The target is the ribonuclease VapC from Actinomycetes: MIVVDTGPLVAAALSGDTNHNRCVELFTSLHLNAEQLIVPAFVVTEVCFLLEREGGPKLEAGFVRSLAVGDFVVAQADAAALDRIAELISKYADLPLGLVDASVVALAEQLGVQEIATLDRRHFSVVRPHHVNAFTLLP

The starting binder is a nanobody, numbered sequentially along its chain: QVQLQESGGGLVQPGGSLRLSCAASGDTSKILVMGWYRQSPGKQRELVATILNFGMTNHVYSVKGRFTISRENAKNAWYLQMNSLKPEDTGVYYCHAKYGRRGESWGQGTQVTVSS

Predicted complex (target, then binder):
Amino acid sequence: MIVVDTGPLVAAALSGDTNHNRCVELFTSLHLNAEQLIVPAFVVTEVCFLLEREGGPKLEAGFVRSLAVGDFVVAQADAAALDRIAELISKYADLPLGLVDASVVALAEQLGVQEIATLDRRHFSVVRPHHVNAFTLLP
Amino acid sequence: QVQLQESGGGLVQPGGSLRLSCAASGDTSKILVMGWYRQSPGKQRELVATILNFGMTNHVYSVKGRFTISRENAKNAWYLQMNSLKPEDTGVYYCHAKYGRRGESWGQGTQVTVSS
């Protein structure tokens, strides 16, 4: 089980992205190994915004369709996760840790997940989750 | 279940082209990854190209620039266009589908021979 951040999803969807090949290889490997890929609902919204802007509504709709067929599992934050998200935003205000990144951390804690798919190694190297000593970052 | 059938293999001279086809039948709505593998004589089966259902993104391994993978949604089919073929491309080519959490299917294979 892996929690997926915005960066790898956008990179895999945009053929011109510097990290395109790395992220396509990552998702291919994860799917071939039967890994469950969890995408926080806030990440879905951010991906859709970026894909619509950078690649147009056809690409955005393609991503949404991939969620419908089960390529990724969308996870919503319940009240406990939202409370933790608010705590993380406050604790890491100087970073800053935004809503979307905080939701990745909070849901990883709630699900007991150590592996995060992200391109933002700076933020996720600094953040100290409750359930493990450090995240394992992919790719 | 998903069943796969390859076609389009054959004998071709170096520098030539072939187009492999994979037709899928059964419950194709849950396919996550569509791909092509090849097995050269005396070697393990290796991944050649994939196309993800996600955003219709594709990736070509080791043969980038010479091979192209594509999908035709209306026919539940995907293709491997092989250009500038070399003797080292000789082998049995298998189409592959990954679907659901642990489901996968393989075709029976089609022989590609590149020889002068």
């Amino acid at each position: 089980m892996i929690v997926v951040d915005t960066g790898p999803l956008v990179a895999a969807a945009l053929s011109g992205d510097t990290n395109h090949n790395r992220c396509v290889e990552l998702f291919t490997s994860l799917h071939l190994n039967a890994e469950q890929l969890i995408v926080p609902a806030f990440v879905v919204t951010e991906v859709c915004f970026l894909l619509e802007r950078e690649g147009g509504p056809k690409l955005e709709a393609g991503f949404v369709r991939s969620l419908a067929v089960g390529d990724f599992v969308v996870a919503q934050a319940d009240a406990a996760a939202l409370d933790r998200i608010a705590e993380l935003i406050s604790k890491y205000a100087d970073l800053p840790l935004g809503l979307v990144d905080a939701s990745v951390v909070a849901l990883a804690e709630q699900l007991g997940v150590q592996e995060i798919a992200t391109l933002d190694r700076r933020h996720f190297s600094v953040v100290r989750p409750h359930h493990v000593n450090a995240f394992t970052l992919l790719p | 279940q998903v069943q796969l059938q390859e076609s389009g293999g054959g004998l071709v001279q170096p520098g030539g082209s072939l187009r492999l086809s994979c037709a899928a039948s059964g419950d194709t709505s849950k396919i996550l990854v569509m791909g092509w593998y090849r097995q050269s004589p005396g070697k393990q089966r290796e991944l050649v190209a994939t196309i993800l259902n996600f955003g219709m993104t594709n990736h070509v391994y080791s043969v980038k620039g010479r091979f192209t993978i594509s999908r035709e949604n209306a026919k539940n089919a995907w293709y491997l266009q092989m250009n500038s073929l070399k003797p080292e491309d000789t082998g049995v080519y298998y189409c592959h589908a990954k679907y659901g959490r642990r489901g996968e299917s393989w075709g029976q294979g089609t022989q590609v021979t590149v020889s002068s």

Every structure and every effect on binding described here is a computational prediction, not a measurement.

## Round 1: R101Q

The binder's R101, in CDR3, only grazes target A34. Does R101Q give a stronger predicted binder, a weaker one, or no change?

A weaker one, with no reliable placement on the target. Losing the positive charge may matter, but so faint a contact explains little.

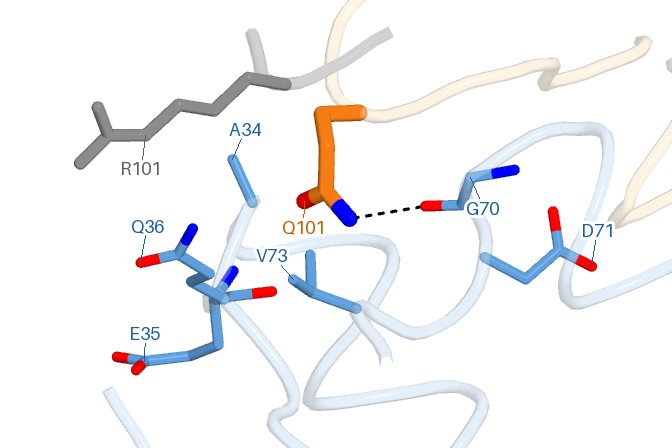
R101Q near target A34, E35 and D71, with the old side chain gray, the new one orange and target residues blue. Dashes in these pictures mark polar contacts in a single prediction; a bond that most other predictions lack is treated as absent in the text.

## Round 2: L52F

In CDR2, the binder's L52 rests against T28 on a target helix. Does L52F enhance predicted binding?

No, it reduces it, and the binder's position becomes uncertain. A rigid aromatic ring may fit this spot less well than leucine does.

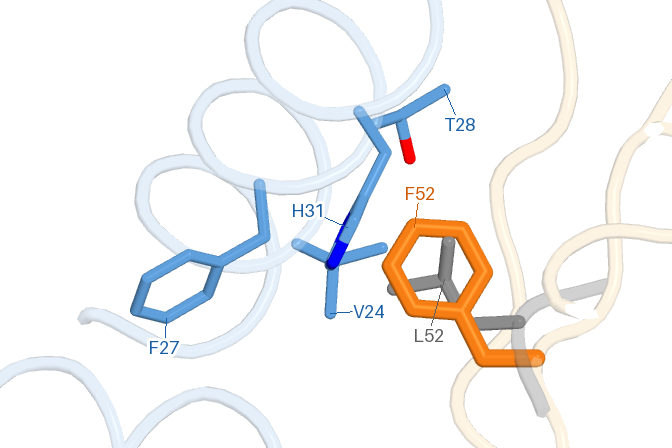
L52F beside target V24, F27, T28 and H31.

## Round 3: L52G

L52G removes that same leucine side chain from target T28 altogether. Is this a predicted downgrade from the parent?

Yes, and again no dependable complex emerges. Together with L52F, this suggests the site needs filling by a side chain of roughly leucine's size.

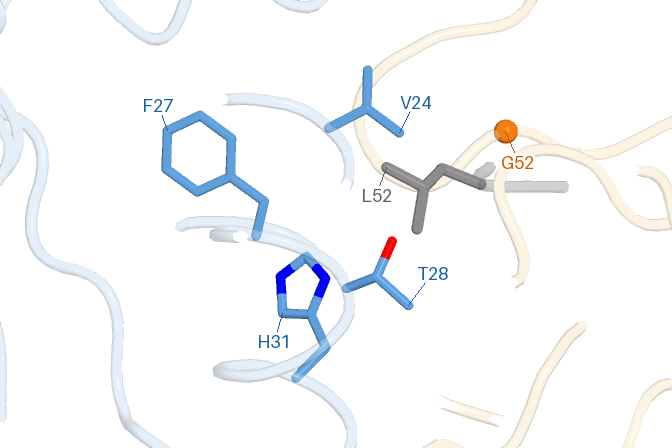
L52G beside target V24, F27, T28 and H31.

## Round 4: K98Y

The binder's K98, in CDR3, brushes target H31, L32 and A34. Is K98Y predicted to bind more strongly, more weakly, or the same?

More weakly, without a clear docking position. Tyrosine gives up both lysine's charge and its flexibility, and either could matter.

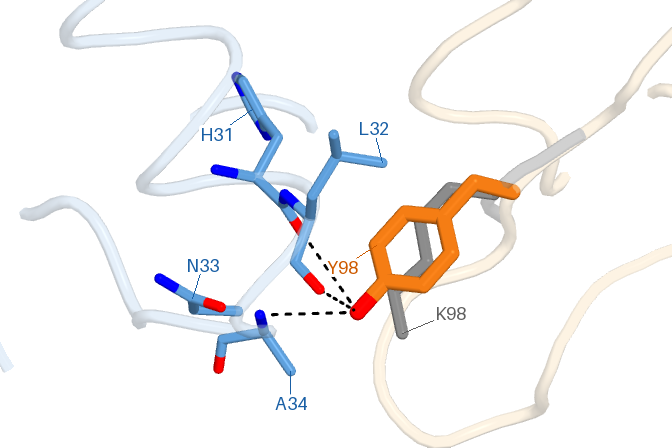
K98Y beside target H31, L32, N33 and A34.

## Round 5: K98L

K98L puts a purely hydrophobic side chain where lysine skims those three target residues. Does it improve predicted binding?

No, predicted binding drops and the placement is unreliable. Both replacements are uncharged and less slender than lysine, so its charge or reach may be useful here.

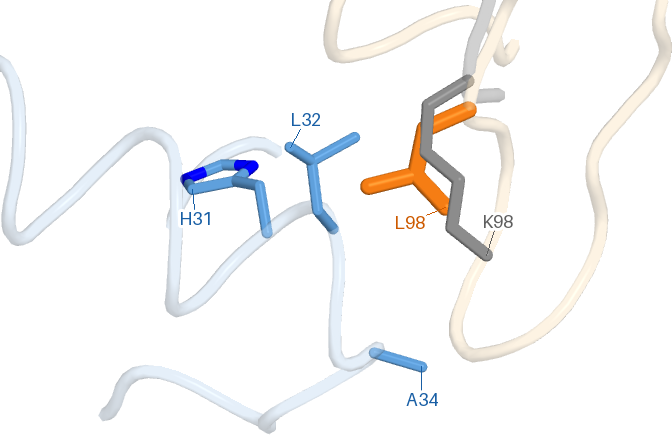
K98L beside target H31, L32 and A34.

## Round 6: E104Q

The binder's E104, also in CDR3, has no lasting contact with the target. Should E104Q count as a predicted downgrade?

Yes. Swapping the acid for an amide leaves the binder without a convincing position, which the contacts do not explain.

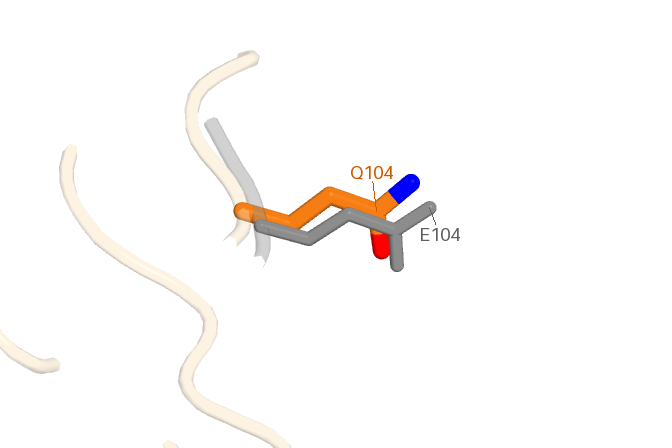
E104Q, with no target residue close enough to draw.

## Round 7: N58S

The binder's N58, in CDR2, lightly touches target V24. Where does N58S land in the predictions: stronger, weaker, or unchanged?

Much stronger, and this design becomes the parent. The serine makes no consistent contact itself, but binder L52 and T57 now meet target V24, and binder R101 meets target Q36. The smaller side chain may let CDR2 settle closer to the helix.

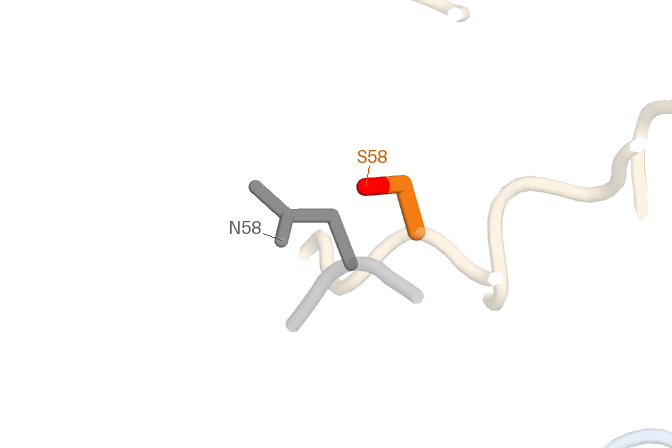
N58S, with no target residue close enough to draw.

## Round 8: N53D

The binder's N53, in CDR2, lies against target D71 and hydrogen bonds to it. Does N53D strengthen predicted binding?

No, it weakens it sharply, and no trustworthy complex forms. Aspartate has nearly asparagine's shape but cannot normally donate a side-chain hydrogen bond, and its negative charge probably repels D71.

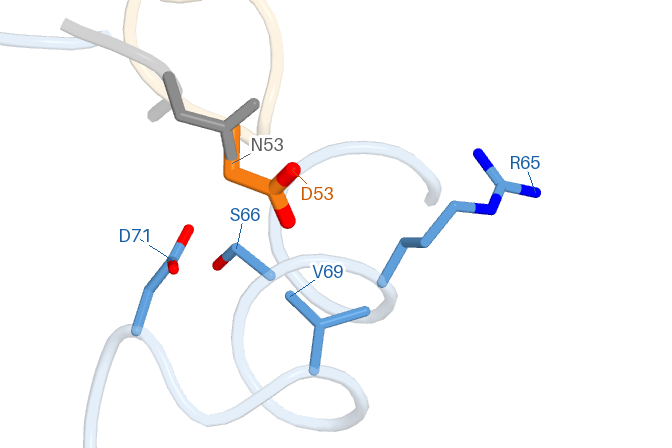
N53D beside target R65, S66, V69 and D71.

## Round 9: V33T

In CDR1, the binder's V33 nestles against target H31 and L32. Is V33T a step down in the predictions?

Yes, a large one, with the binder's placement now in doubt. Threonine keeps valine's shape but swaps a methyl for a hydroxyl, which likely sits poorly in a spot that favors nonpolar contact.

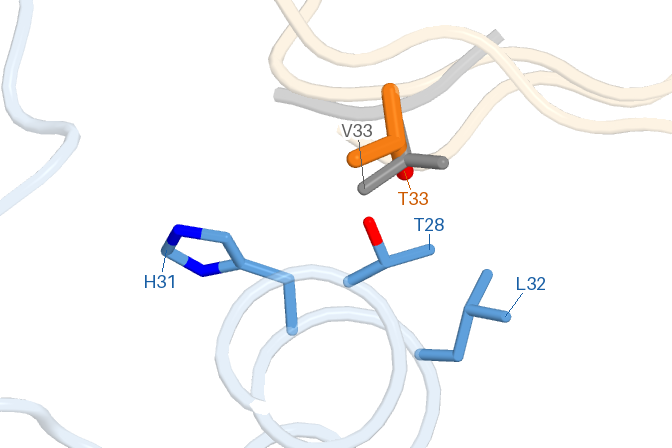
V33T laid onto the parent's pose, beside target T28, H31 and L32.

## Round 10: F54W

The binder's F54, in CDR2, sits among target L9, A12, A13, F27, F63 and F72, while its backbone hydrogen bonds to target D71. Does F54W make predicted binding stronger, weaker, or no different?

Weaker. Tryptophan picks up target G62 and S66 but loses A12, F27 and the backbone bond. Binder M56 gains target A12 and V24, while binder L32 loses target H31 and binder L52 loses target V24 and F27. The larger ring seems to displace its neighbors from this hydrophobic pocket's rim.

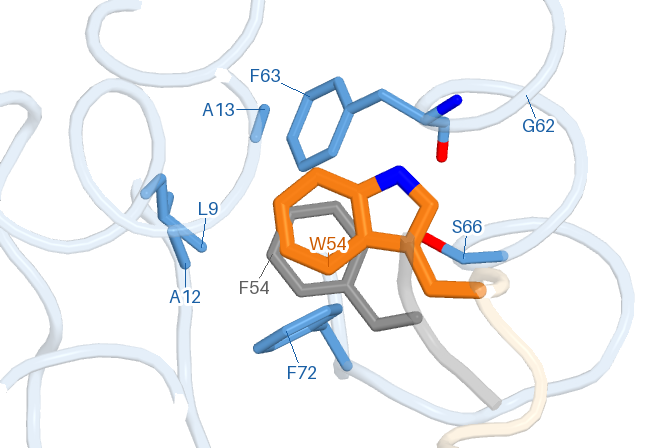
F54W among target L9, A12, A13, F63, S66 and F72.

## Round 11: L32P and M56Q

The binder's L32, in CDR1, touches target H31 and D71, while its M56, in CDR2, has no regular partner. Do L32P and M56Q together enhance predicted binding?

Yes, and both carry forward into the new parent. Proline keeps only H31, and glutamine hydrogen bonds to the backbone of target A12 and leans on V24. Binder L52 trades target V24 for T28, and binder F54 lets go of target L9 and A12. A stiffer loop and a new polar anchor are both plausible benefits, but their contributions cannot be separated.

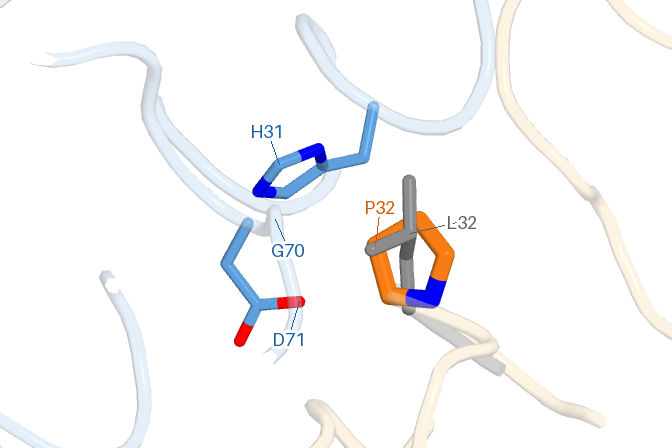
L32P beside target H31, G70 and D71.

## Round 12: P32I

The binder's P32 rests on target H31. Is P32I a predicted downgrade from the parent?

Yes. Isoleucine still touches H31, but binder K30 loses its contact with target V69. Proline's ring restrains the backbone, so it may hold CDR1 in a shape that presents K30.

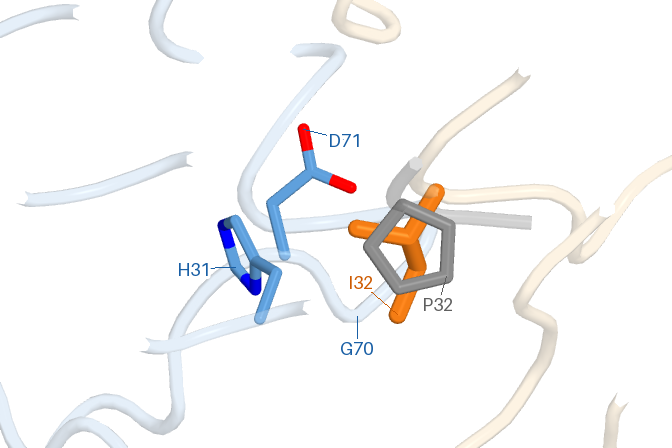
P32I beside target H31, G70 and D71.

## Round 13: P32R

P32R replaces the proline lying against target H31 with a long, positive side chain. Is predicted binding stronger, weaker, or the same?

Weaker. Arginine leaves H31 for target G70 and hydrogen bonds to its backbone, while binder K30 again loses target V69. The new bond apparently does not make up for what proline provides.

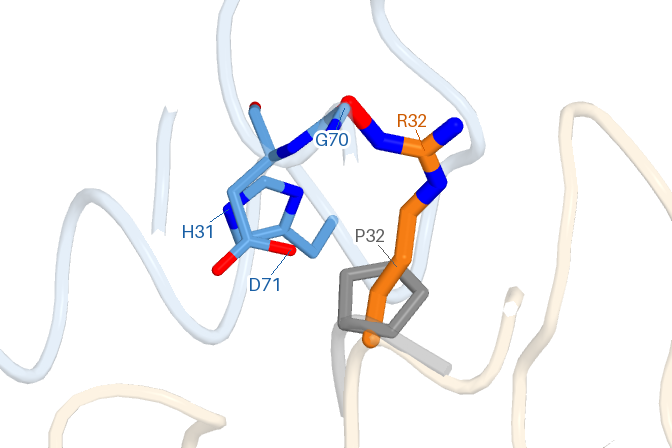
P32R beside target H31, G70 and D71.

## Round 14: P32V and N53G

The binder's P32 contacts target H31, and its N53 hydrogen bonds to target D71. Does combining P32V with N53G improve predicted binding?

No, it reduces it greatly. Valine touches H31 and D71, but glycine only skims D71, and binder K30 slips off target V69. The missing hydrogen bond is a likely contributor, though neither substitution is tested alone.

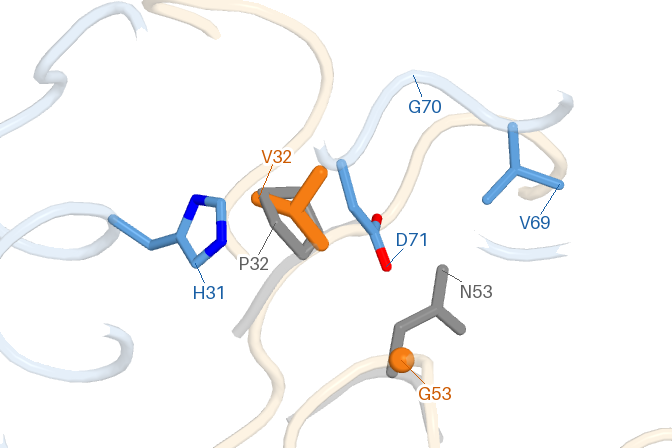
P32V and N53G beside target H31, V69, G70 and D71.

## Round 15: L52Y and S58P

The binder's L52 sits against target T28, and its S58 now just grazes target E25. Are L52Y and S58P together a predicted downgrade?

Yes, and the binder shifts on the target. Tyrosine meets target V24, F27 and H31, while proline finds no stable partner. Binder P32, F54 and H59 gain target D71, F72 and V24 respectively, but binder Q56 loses both its hydrogen bond and its V24 contact. An oversized ring would fit the L52F result, although the proline could also be responsible.

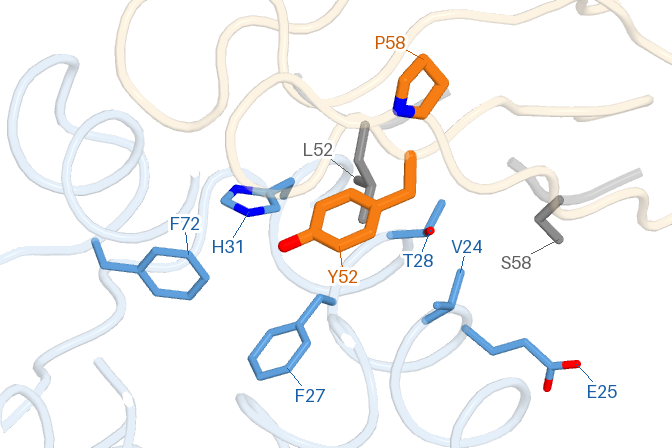
L52Y and S58P beside target V24, E25, F27, T28 and H31.

## Round 16: P32K

P32K puts a flexible lysine where the binder's proline meets target H31. Is the prediction stronger binding, weaker binding, or no change?

Weaker binding. Lysine keeps H31, yet binder K30 loses target V69, as it does with every replacement of this proline. That pattern points to loop shape more than to the H31 contact itself.

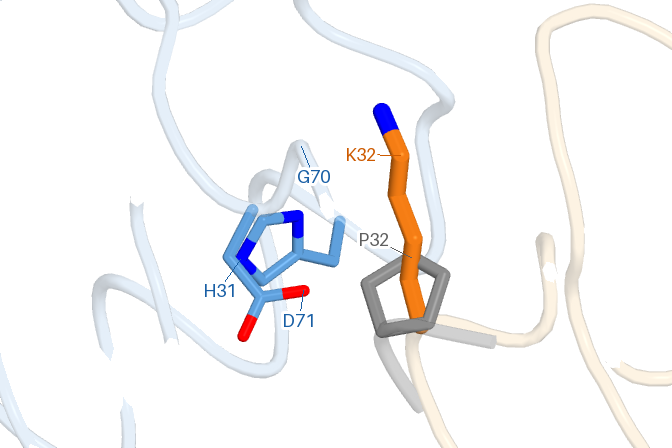
P32K beside target H31, G70 and D71.

## Round 17: F54M

In the current parent, the binder's F54 makes only glancing contact with target G62 and D71. Does F54M enhance predicted binding?

Yes, and the variant becomes the parent. Methionine lies against target G62, F63 and S66. Its slim, flexible chain probably follows this helix more closely than a rigid ring can.

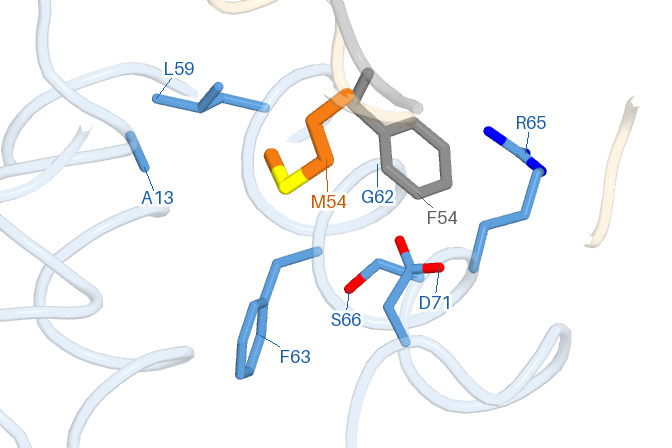
F54M beside target L59, G62, F63, S66 and D71.

## Round 18: N53K and M54G

The binder's N53 hydrogen bonds to target D71, and its M54 covers target G62, F63 and S66. Is N53K with M54G a predicted downgrade?

Yes, a severe one, leaving no credible docking position. Lysine could in principle pair with D71, but may be too long, and glycine removes methionine's hydrophobic contacts. Either change could account for the loss.

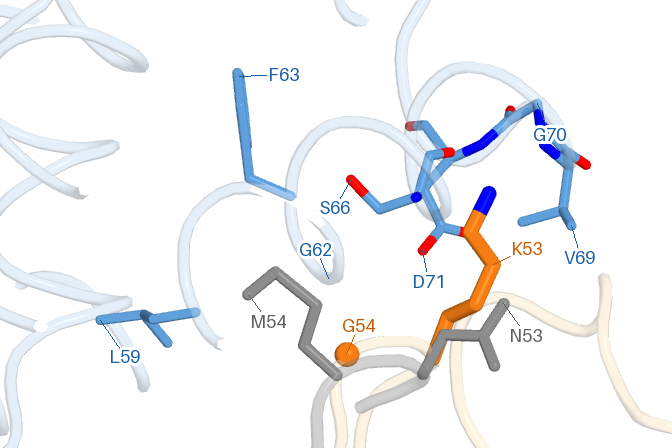
N53K and M54G laid onto the parent's pose, beside target G62, F63, S66 and D71.

## What this target wants

The best design comes from round 17 and carries L32P, F54M, M56Q and N58S. It is predicted to bind far better than the starting nanobody, with a confidently modelled interface: QVQLQESGGGLVQPGGSLRLSCAASGDTSKIPVMGWYRQSPGKQRELVATILNMGQTSHVYSVKGRFTISRENAKNAWYLQMNSLKPEDTGVYYCHAKYGRRGESWGQGTQVTVSS

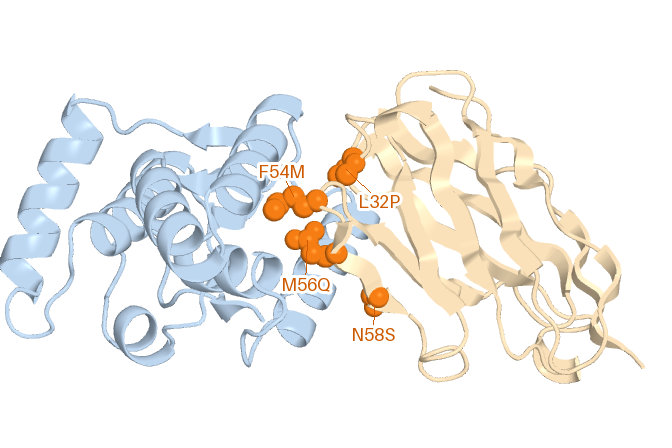
The final complex, with the target pale blue, the binder pale orange and side chains that differ from the start as orange spheres.

CDR2 carries much of the interface. The predictions favor leucine at binder position 52, joining T50 against target T28, and asparagine at 53 to hydrogen bond with target D71. They favor flexible, hydrophobic methionine at 54 against target G62, F63 and S66, and a small serine at 58. Glutamine at 56 bonds to the backbone of target A12, though its benefit is only seen alongside L32P.

In CDR1, the predictions favor proline at 32, which appears to keep binder K30 on target V69, and nonpolar valine at 33 against target H31 and L32. In CDR3, binder K98 touches target L32, and the tested replacements of K98, R101 and E104 all lower predicted binding in the starting design.

The predictions argue against a negative charge facing target D71, a hydroxyl at binder position 33, a ring or glycine at 52, tryptophan at 54, and giving up the proline at 32.